# An antibody Fv against cytochrome b-c1 complex subunit 6

A surface that mixes exposed aromatic rings with charged groups poses a chemical problem: a binder must cover the rings without stranding the polar atoms between them. The target here, cytochrome b-c1 complex subunit 6 from Musaceae, presents such a surface across its helices and a connecting loop. All structures and binding effects below come from calculation, and none has been measured.

Target: MADEEPVDPKQYLEETCKPKCVRPLRAYQACVERIKGDETGHKHCTGQYFDYWKCVDDCVALKLFVKLK

Starting Fv: VH: QVQLKESGPGLVAPSQSLSITCTVSGFSLTGYALNWVRQPPEKGLEWLGMIFTFGNISYNSALKSRLSITKDNSKSQVFLKMNSLQTDDTARYYCAMQSSSLTAAYWGQGTLVTVSA VL: NIMMTQSPSSLAVSAGEKVTMSCKSSQSLLGSWSKGNYLAWYQQKPGQSPKLLIYWGSNRASGVPDRFTGSGSGTDFTLTINSVQTEDLAVYYCHQLYDGSTFGGGTKLEIK

A model of the two together, with the target as the first chain:
């Protein structure tokens, strides 16, 4: 992973972990659809977005830790 | 290496529109969200909005009617447009990379926009 | 909209003293799924862009000295500087990302 084209080895592990996080991803996508017509500006999906990435990040952290052992 | 740079008009007359470009390098806009934040002189930080990796946008509700955020992933650019400027819109405008771990660890230097007749 | 209230608005201490500042949110920032607090702390020194100090409520960002500690959960959060250094002169902001995004009003720290 020292090739100039791959810029982030952590990103490679993220792609491996994304399939394990389908449930929070669907929750985020459902939120985005749910608020499409919101004219108030008070509805957001930031929490669901970061729920998804927390799932991905936890998976990546576990895989990095196992690799070091 | 991650870099962000804001480019804006400097001086804008009241009632006119503001357009600022954030040019990024060292990361892909398909992989990271991007924030717009402003800071009036000697005042606190005010979040303006965020464009997510999938292209959807979240705006500060108080400013939503005047704001538009768009991006061009192929040019590594994010755009902020704000309409109907008034003198209290004078501020330093920042873009900041939003990482997946709740961190905005990389900020541009910001660009000063002064709204004055 | 989640409101973020920081206190005090300013304070001055001598170098070496312990500093504690408060950030309160109008709604819980604790994610029911993630069990994490969607809160970060930023330091802004005069003339500089904000610098991330703390994320997920209590995690120190890379390169941040051990004297900085984030604590709290739900609606009440604290940033503590255990032994203030002269270079810690800054305004400190809390930042929520649970529902939209909101910065607190800031706490200005001065060194006597």
């Amino acid at each position: 992973m020292a090739d100039e084209e791959p810029v982030d080895p952590k990103q490679y592990l993220e792609e491996t972990c994304k399939p394990k996080c389908v449930r929070p991803l669907r929750a985020y996508q459902a939120c985005v659809e749910r608020i499409k017509g919101d004219e108030t500006g008070h509805k957001h999906c930031t929490g669901q977005y970061f729920d998804y990435w927390k799932c991905v990040d936890d998976c990546v952290a576990l895989k990095l830790f196992v690799k070091l052992k | 290496q991650v870099q962000l740079k804001e480019s804006g008009p400097g001086l804008v007359a009241p009632s006119q529109s503001l357009s600022i470009t954030c040019t990024v390098s060292g990361f892909s806009l398909t992989g990271y969200a991007l924030n717009w934040v402003r800071q009036p002189p000697e005042k606190g930080l005010e979040w303006l909005g965020m464009i997510f990796t999938f292209g959807n946008i979240s705006y500060n509700s108080a400013l939503k009617s005047r704001l538009s955020i768009t991006k061009d992933n192929s040019k590594s650019q994010v755009f902020l447009k704000m309409n109907s400027l008034q003198t209290d819109d004078t501020a330093r405008y920042y873009c900041a990379m939003q990482s997946s771990s709740l961190t905005a660890a990389y900020w541009g230097q910001g660009t000063l926009v002064t709204v004055s007749a | 909209n989640i409101m973020m209230t920081q206190s005090p608005s300013s304070l001055a201490v001598s170098a070496g003293e312990k500093v504690t500042m408060s950030c309160k949110s109008s709604q819980s920032l604790l994610g029911s799924w993630s069990k994490g607090n969607y809160l970060a702390w930023y330091q802004q020194k005069p003339g500089q862009s904000p610098k991330l100090l703390i994320y997920w409520g209590s995690n120190r960002a890379s390169g941040v000295p051990d004297r900085f500690t984030g604590s709290g959960s739900g609606t009440d959060f604290t940033l503590t500087i255990n032994s203030v250094q002269t270079e810690d002169l800054a305004v400190y902001y809390c930042h929520q990302l649970y529902d939209g995004s909101t910065f607190g009003g800031g706490t200005k720290l001065e060194i006597k």

Numbering is sequential along each chain. Each round mutates the template, the best design so far, and is judged against it.

## CDR-H2 and CDR-L3

Round 1 combines heavy-chain Y59L with light-chain L97M and is predicted to be neutral. Heavy-chain position 59 only grazes target G41 and H44 either way. Methionine, flexible and nonpolar, preserves the leucine's contact with target F50, and the backbone hydrogen bond to target T46 persists.

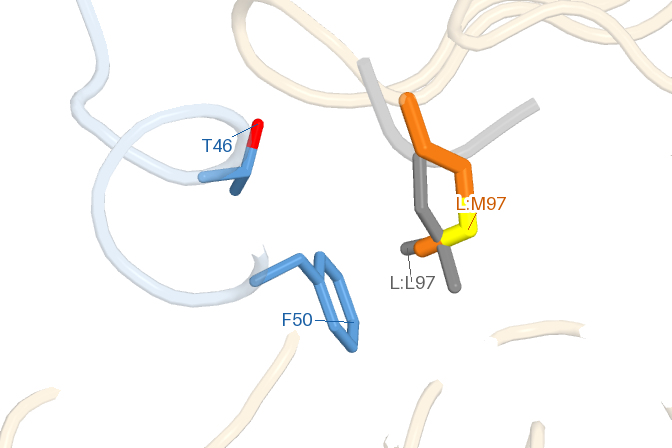
Light-chain L97M beside target T46 and F50, with the old side chain gray, the new one orange and target residues blue. These views use one predicted model apiece and draw its polar contacts as dashes; the text goes by what most predictions agree on, which may be fewer bonds.

Heavy-chain F52W and Y59A, in round 2, make the Fv less likely to bind, by the model. F52 rests against target T46 and Y49, where a larger indole might crowd, but the variant cannot be placed reliably and neither mutation is tested alone.

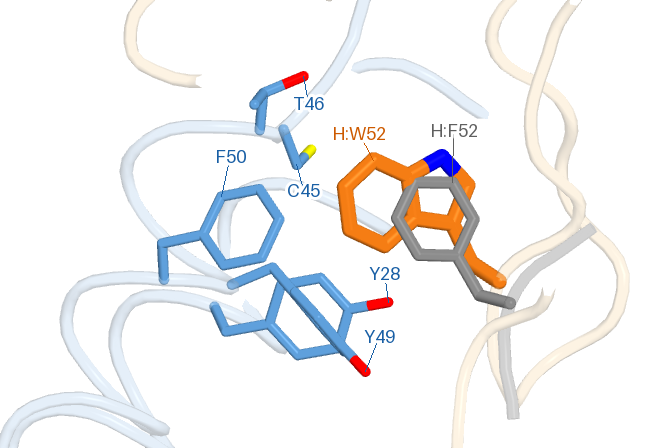
Heavy-chain F52W with target Y28, T46, Y49 and F50.

## CDR-H3, CDR-L1 and neighboring loops

In round 3, heavy-chain S100P leaves predicted affinity about the same. Proline keeps the contact with target W53 but has no hydroxyl to bond with target D57, suggesting that this bond contributes little.

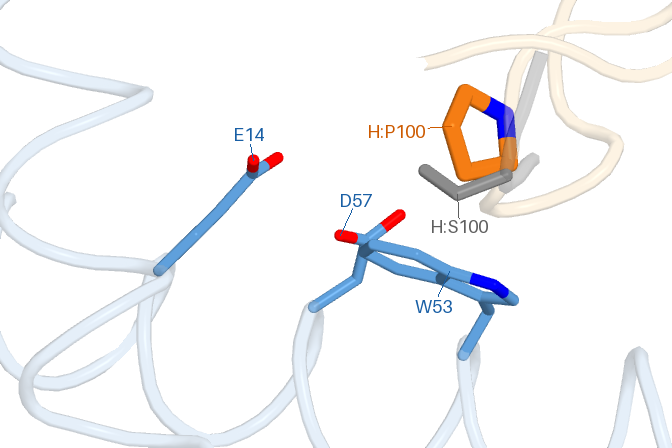
Heavy-chain S100P with target E14, W53 and D57.

The calculation is indifferent to light-chain Y38T in round 4. Threonine still touches target F50 but gives up the tyrosine's hydrogen bond to target D51. That carboxylate instead bonds to the backbone of light-chain S32 and W33, while heavy-chain S100 loses its bond to target D57. Gains and losses may cancel.

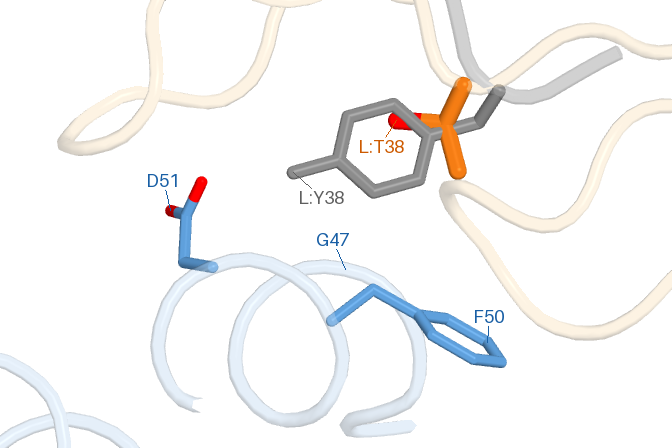
Light-chain Y38T with target G47, F50 and D51.

Round 5, heavy-chain A33I with light-chain S34E, is computed to be unfavorable. In the template, A33 skims target Y49 and S34 lies against target K54. Glutamate might pair with that lysine yet be repelled by nearby target D51; with no dependable structure, the cause remains open.

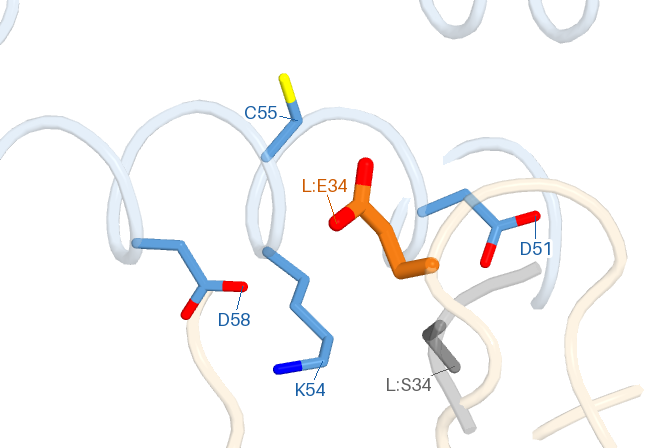
Light-chain S34E with target D51, K54, C55 and D58.

Heavy-chain N56D and S100I are together predicted to be neutral in round 6. Aspartate retains the asparagine's hydrogen bond to target Y28. Isoleucine, like proline, stays against target W53 without bonding to target D57.

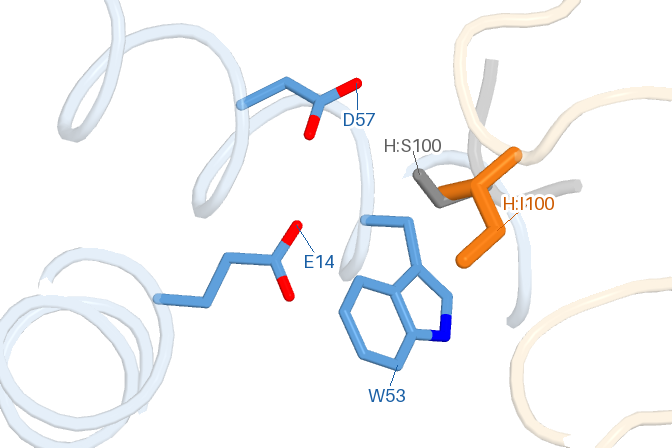
Heavy-chain S100I with target E14, W53 and D57.

## The central loops and their periphery

Round 7 introduces heavy-chain S99Y and light-chain D99N, with little change in predicted affinity. The tyrosine reaches target K10, whereas serine only brushed target F50. Asparagine keeps the contact with target H44 and adds hydrogen bonds to the backbone of target H42 and H44. Heavy-chain Y32 and S101 gain bonds to target E14 and D57, respectively, while light-chain S34 leaves target K54. The added contacts bring no net computed benefit.

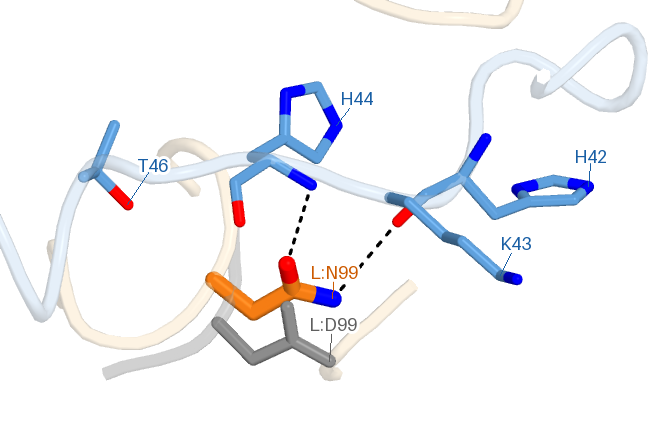
Light-chain D99N with target H42, K43, H44 and T46.

Heavy-chain F52L, in round 8, is neither favored nor disfavored by the calculation. Leucine keeps target Y49 but loses target T46, and heavy-chain A33 now meets target F50. An aromatic ring appears dispensable here.

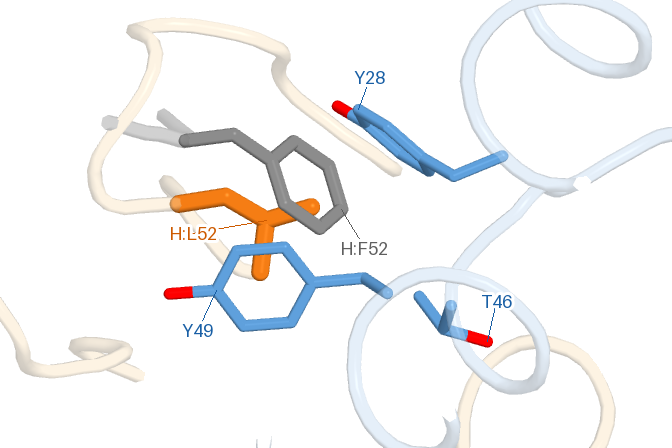
Heavy-chain F52L with target Y28, T46 and Y49.

With light-chain D99P in round 9, predicted affinity is lower. The aspartate lies against target H44, between residues whose backbones bond to target T46. Proline restricts the backbone and removes its amide hydrogen, so it may distort this loop, although no trustworthy pose confirms that.

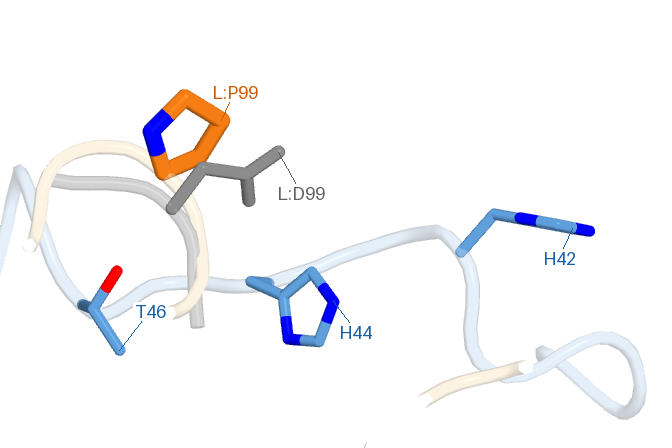
Light-chain D99P with target H42, H44 and T46.

Round 10 tests heavy-chain Q98I, which is predicted to be neutral. Neither side chain makes lasting contact with the target.

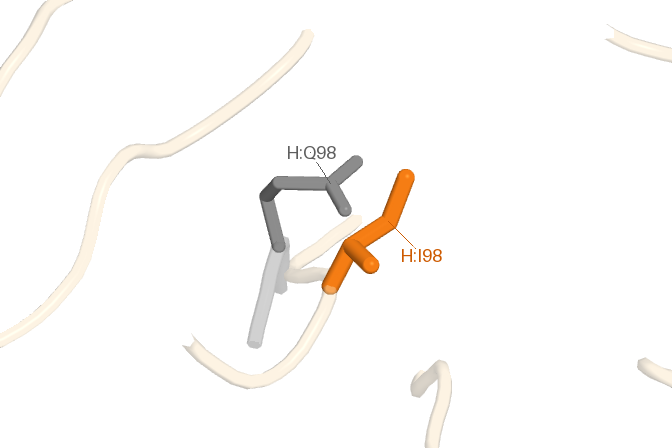
Heavy-chain Q98I, with the old binder laid onto the new pose and no target residue close enough to draw.

Heavy-chain Y59K in round 11 leaves the Fv about as likely to bind, by the model. Lysine, like tyrosine, sits at the fringe of target G41 and H44, and its charge finds no evident partner.

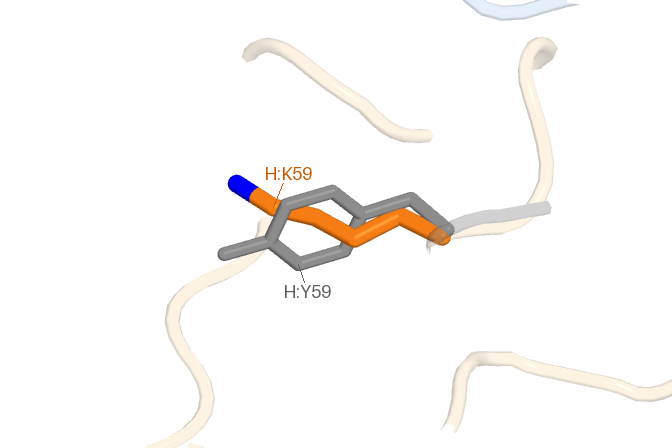
Heavy-chain Y59K, with no target residue close enough to draw.

## Around target F50 and T46

In round 12, light-chain Y38I is computed to be favorable and becomes the template. The tyrosine's bond to target D51 again gives way to backbone bonds from light-chain S32 and W33. Threonine allowed these too, so they cannot be the whole explanation. Isoleucine also contacts target G47 alongside F50, and its larger nonpolar branch probably fits the space that glycine leaves on the helix.

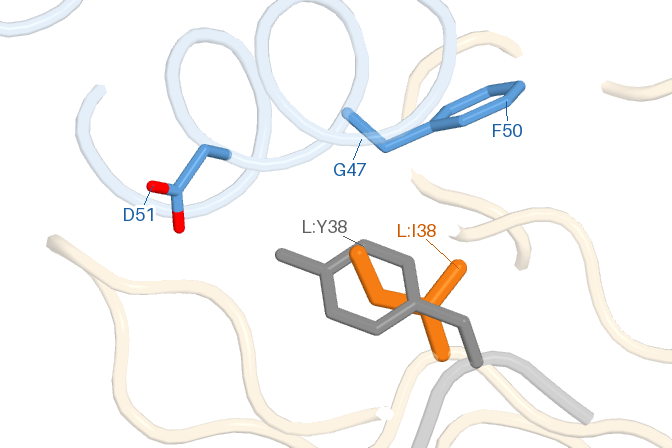
Light-chain Y38I with target G47, F50 and D51.

Round 13 pairs heavy-chain S100M with light-chain Y98F, and predicted affinity holds steady. Methionine maintains the contact with target W53. Light-chain position 98 bonds to target T46 and G47 through its backbone, which needs no phenolic hydroxyl. Light-chain W33 exchanges target R23 for C55.

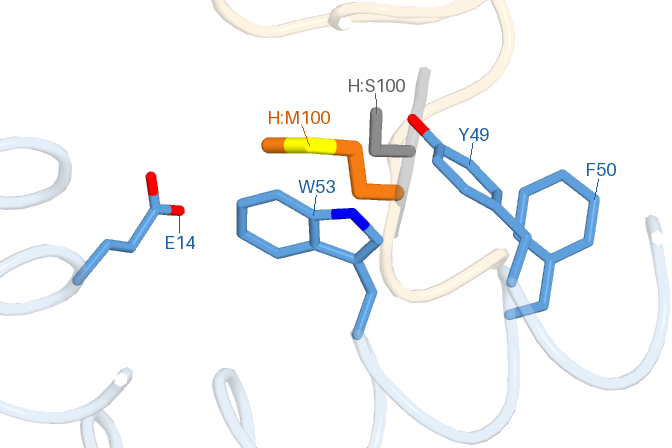
Heavy-chain S100M with target E14, Y49, F50 and W53.

Heavy-chain T53V with light-chain G100D, in round 14, is predicted to be strongly deleterious. Valine cannot reproduce the threonine's hydrogen bond to target Y49, and aspartate adds bulk and charge where the glycine backbone bonds to target T46. Either could be responsible, and the variant's placement is too uncertain to tell.

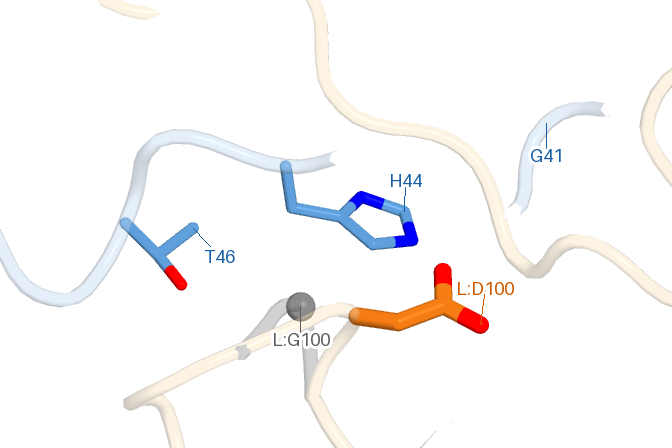
Light-chain G100D, laid onto the earlier design's pose, with target G41, H44 and T46.

For heavy-chain S58I and light-chain L97F in round 15, the computed effect is neutral. Isoleucine stays against target H44, and phenylalanine preserves the contacts with target T46 and F50. Gains elsewhere, including a bond from light-chain D99 to target H44, may offset the loss of heavy-chain W47 against target H44 and of the bond from heavy-chain N56 to target Y28.

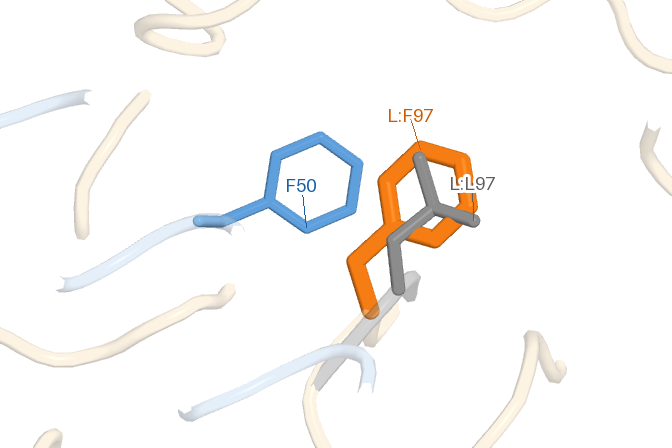
Light-chain L97F with target F50.

## Around target Y49 and the histidine loop

Round 16 brings heavy-chain A33V and light-chain D99H; predicted affinity is higher, and both enter the template. Valine contacts target Y49 and F50, where alanine scarcely reached Y49. Histidine replaces a loosely engaged aspartate, bonding to the backbone of target H42 and lying along K43 and H44. Heavy-chain S100 gains target Y49, while heavy-chain M50 loses target F50. Closer fit at either site could explain the gain, so neither mutation takes sole credit.

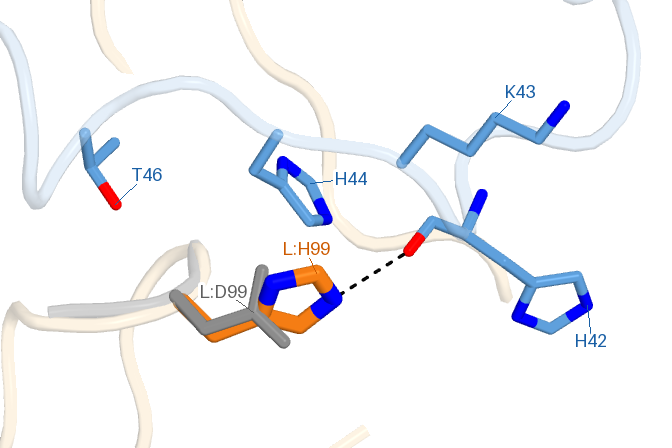
Light-chain D99H with target H42, K43, H44 and T46.

Heavy-chain F52D, in round 17, is favored by the calculation and is carried forward. Aspartate gives up target T46, keeps Y49 and accepts a hydrogen bond from Y28, which neither phenylalanine nor leucine can do. Heavy-chain M50, F54 and N56 gain contacts with target F50, Y52 and V32, respectively, suggesting that the small polar residue also lets the loop settle closer.

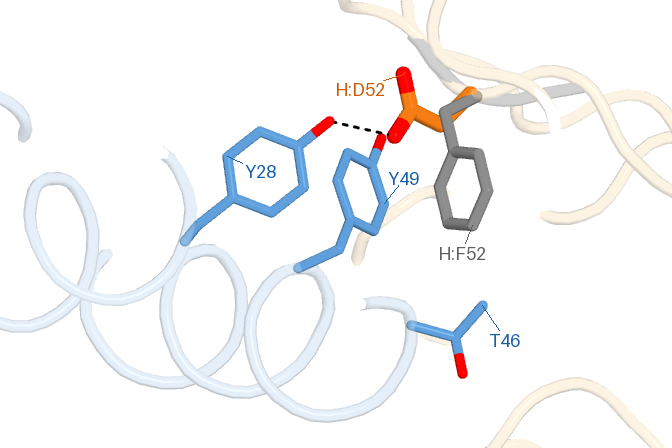
Heavy-chain F52D with target Y28, T46 and Y49.

In round 18, heavy-chain D52I and light-chain G100N make the Fv much less likely to bind, by the model. Isoleucine keeps target Y49 but forfeits the bond to Y28. Asparagine retains the backbone bond to target T46 and meets H44, perhaps displacing heavy-chain W47, which loses that contact. Heavy-chain M50 and F54 also lose target F50 and Y52, respectively. The two mutations' effects cannot be separated.

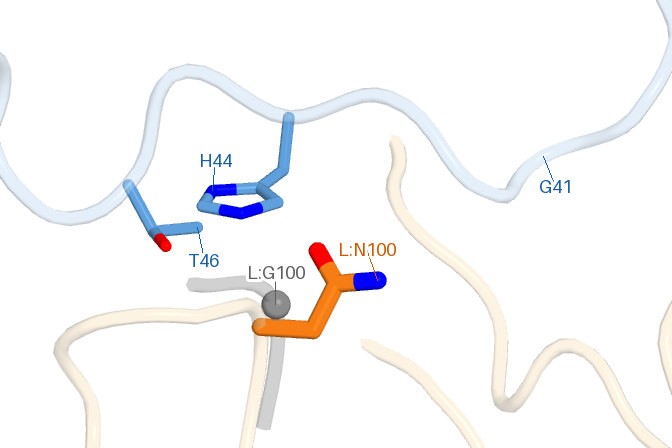
Light-chain G100N with target G41, H44 and T46.

## What the target wants

The best design is the round 17 template, carrying heavy-chain A33V and F52D and light-chain Y38I and D99H. Its predicted affinity is far higher than that of the starting Fv, and its interface is modelled with moderate confidence.

Final Fv: VH: QVQLKESGPGLVAPSQSLSITCTVSGFSLTGYVLNWVRQPPEKGLEWLGMIDTFGNISYNSALKSRLSITKDNSKSQVFLKMNSLQTDDTARYYCAMQSSSLTAAYWGQGTLVTVSA VL: NIMMTQSPSSLAVSAGEKVTMSCKSSQSLLGSWSKGNILAWYQQKPGQSPKLLIYWGSNRASGVPDRFTGSGSGTDFTLTINSVQTEDLAVYYCHQLYHGSTFGGGTKLEIK

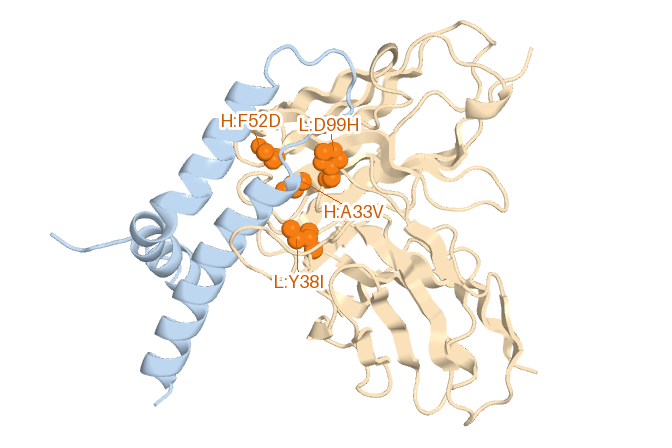
The final complex, with the target pale blue, the binder pale orange and side chains that differ from the start as orange spheres.

The predictions favor compact nonpolar side chains around target G47, Y49 and F50, with polar partners for the groups beside them. Light-chain I38 and heavy-chain V33 supply the nonpolar cover, supported by light-chain L97 and heavy-chain M50, F54 and L102. A small acceptor at heavy-chain position 52 suits target Y28, heavy-chain T53 bonds to target Y49, and CDR-L1 satisfies target D51 largely through its backbone. CDR-L3 likewise holds target T46 and G47 by backbone bonds, with light-chain H99 along the H42–H44 loop, though histidine and valine are supported only as a pair.

The calculations argue against proline at light-chain position 99. They also suggest keeping light-chain G100 and avoiding heavy-chain F52W, T53V and A33I and light-chain S34E, although each of these warnings rests on paired mutations. Heavy-chain positions 98 and 100 and light-chain position 97 accept the substitutions tried, as heavy-chain position 59 accepts leucine or lysine, with no predicted gain.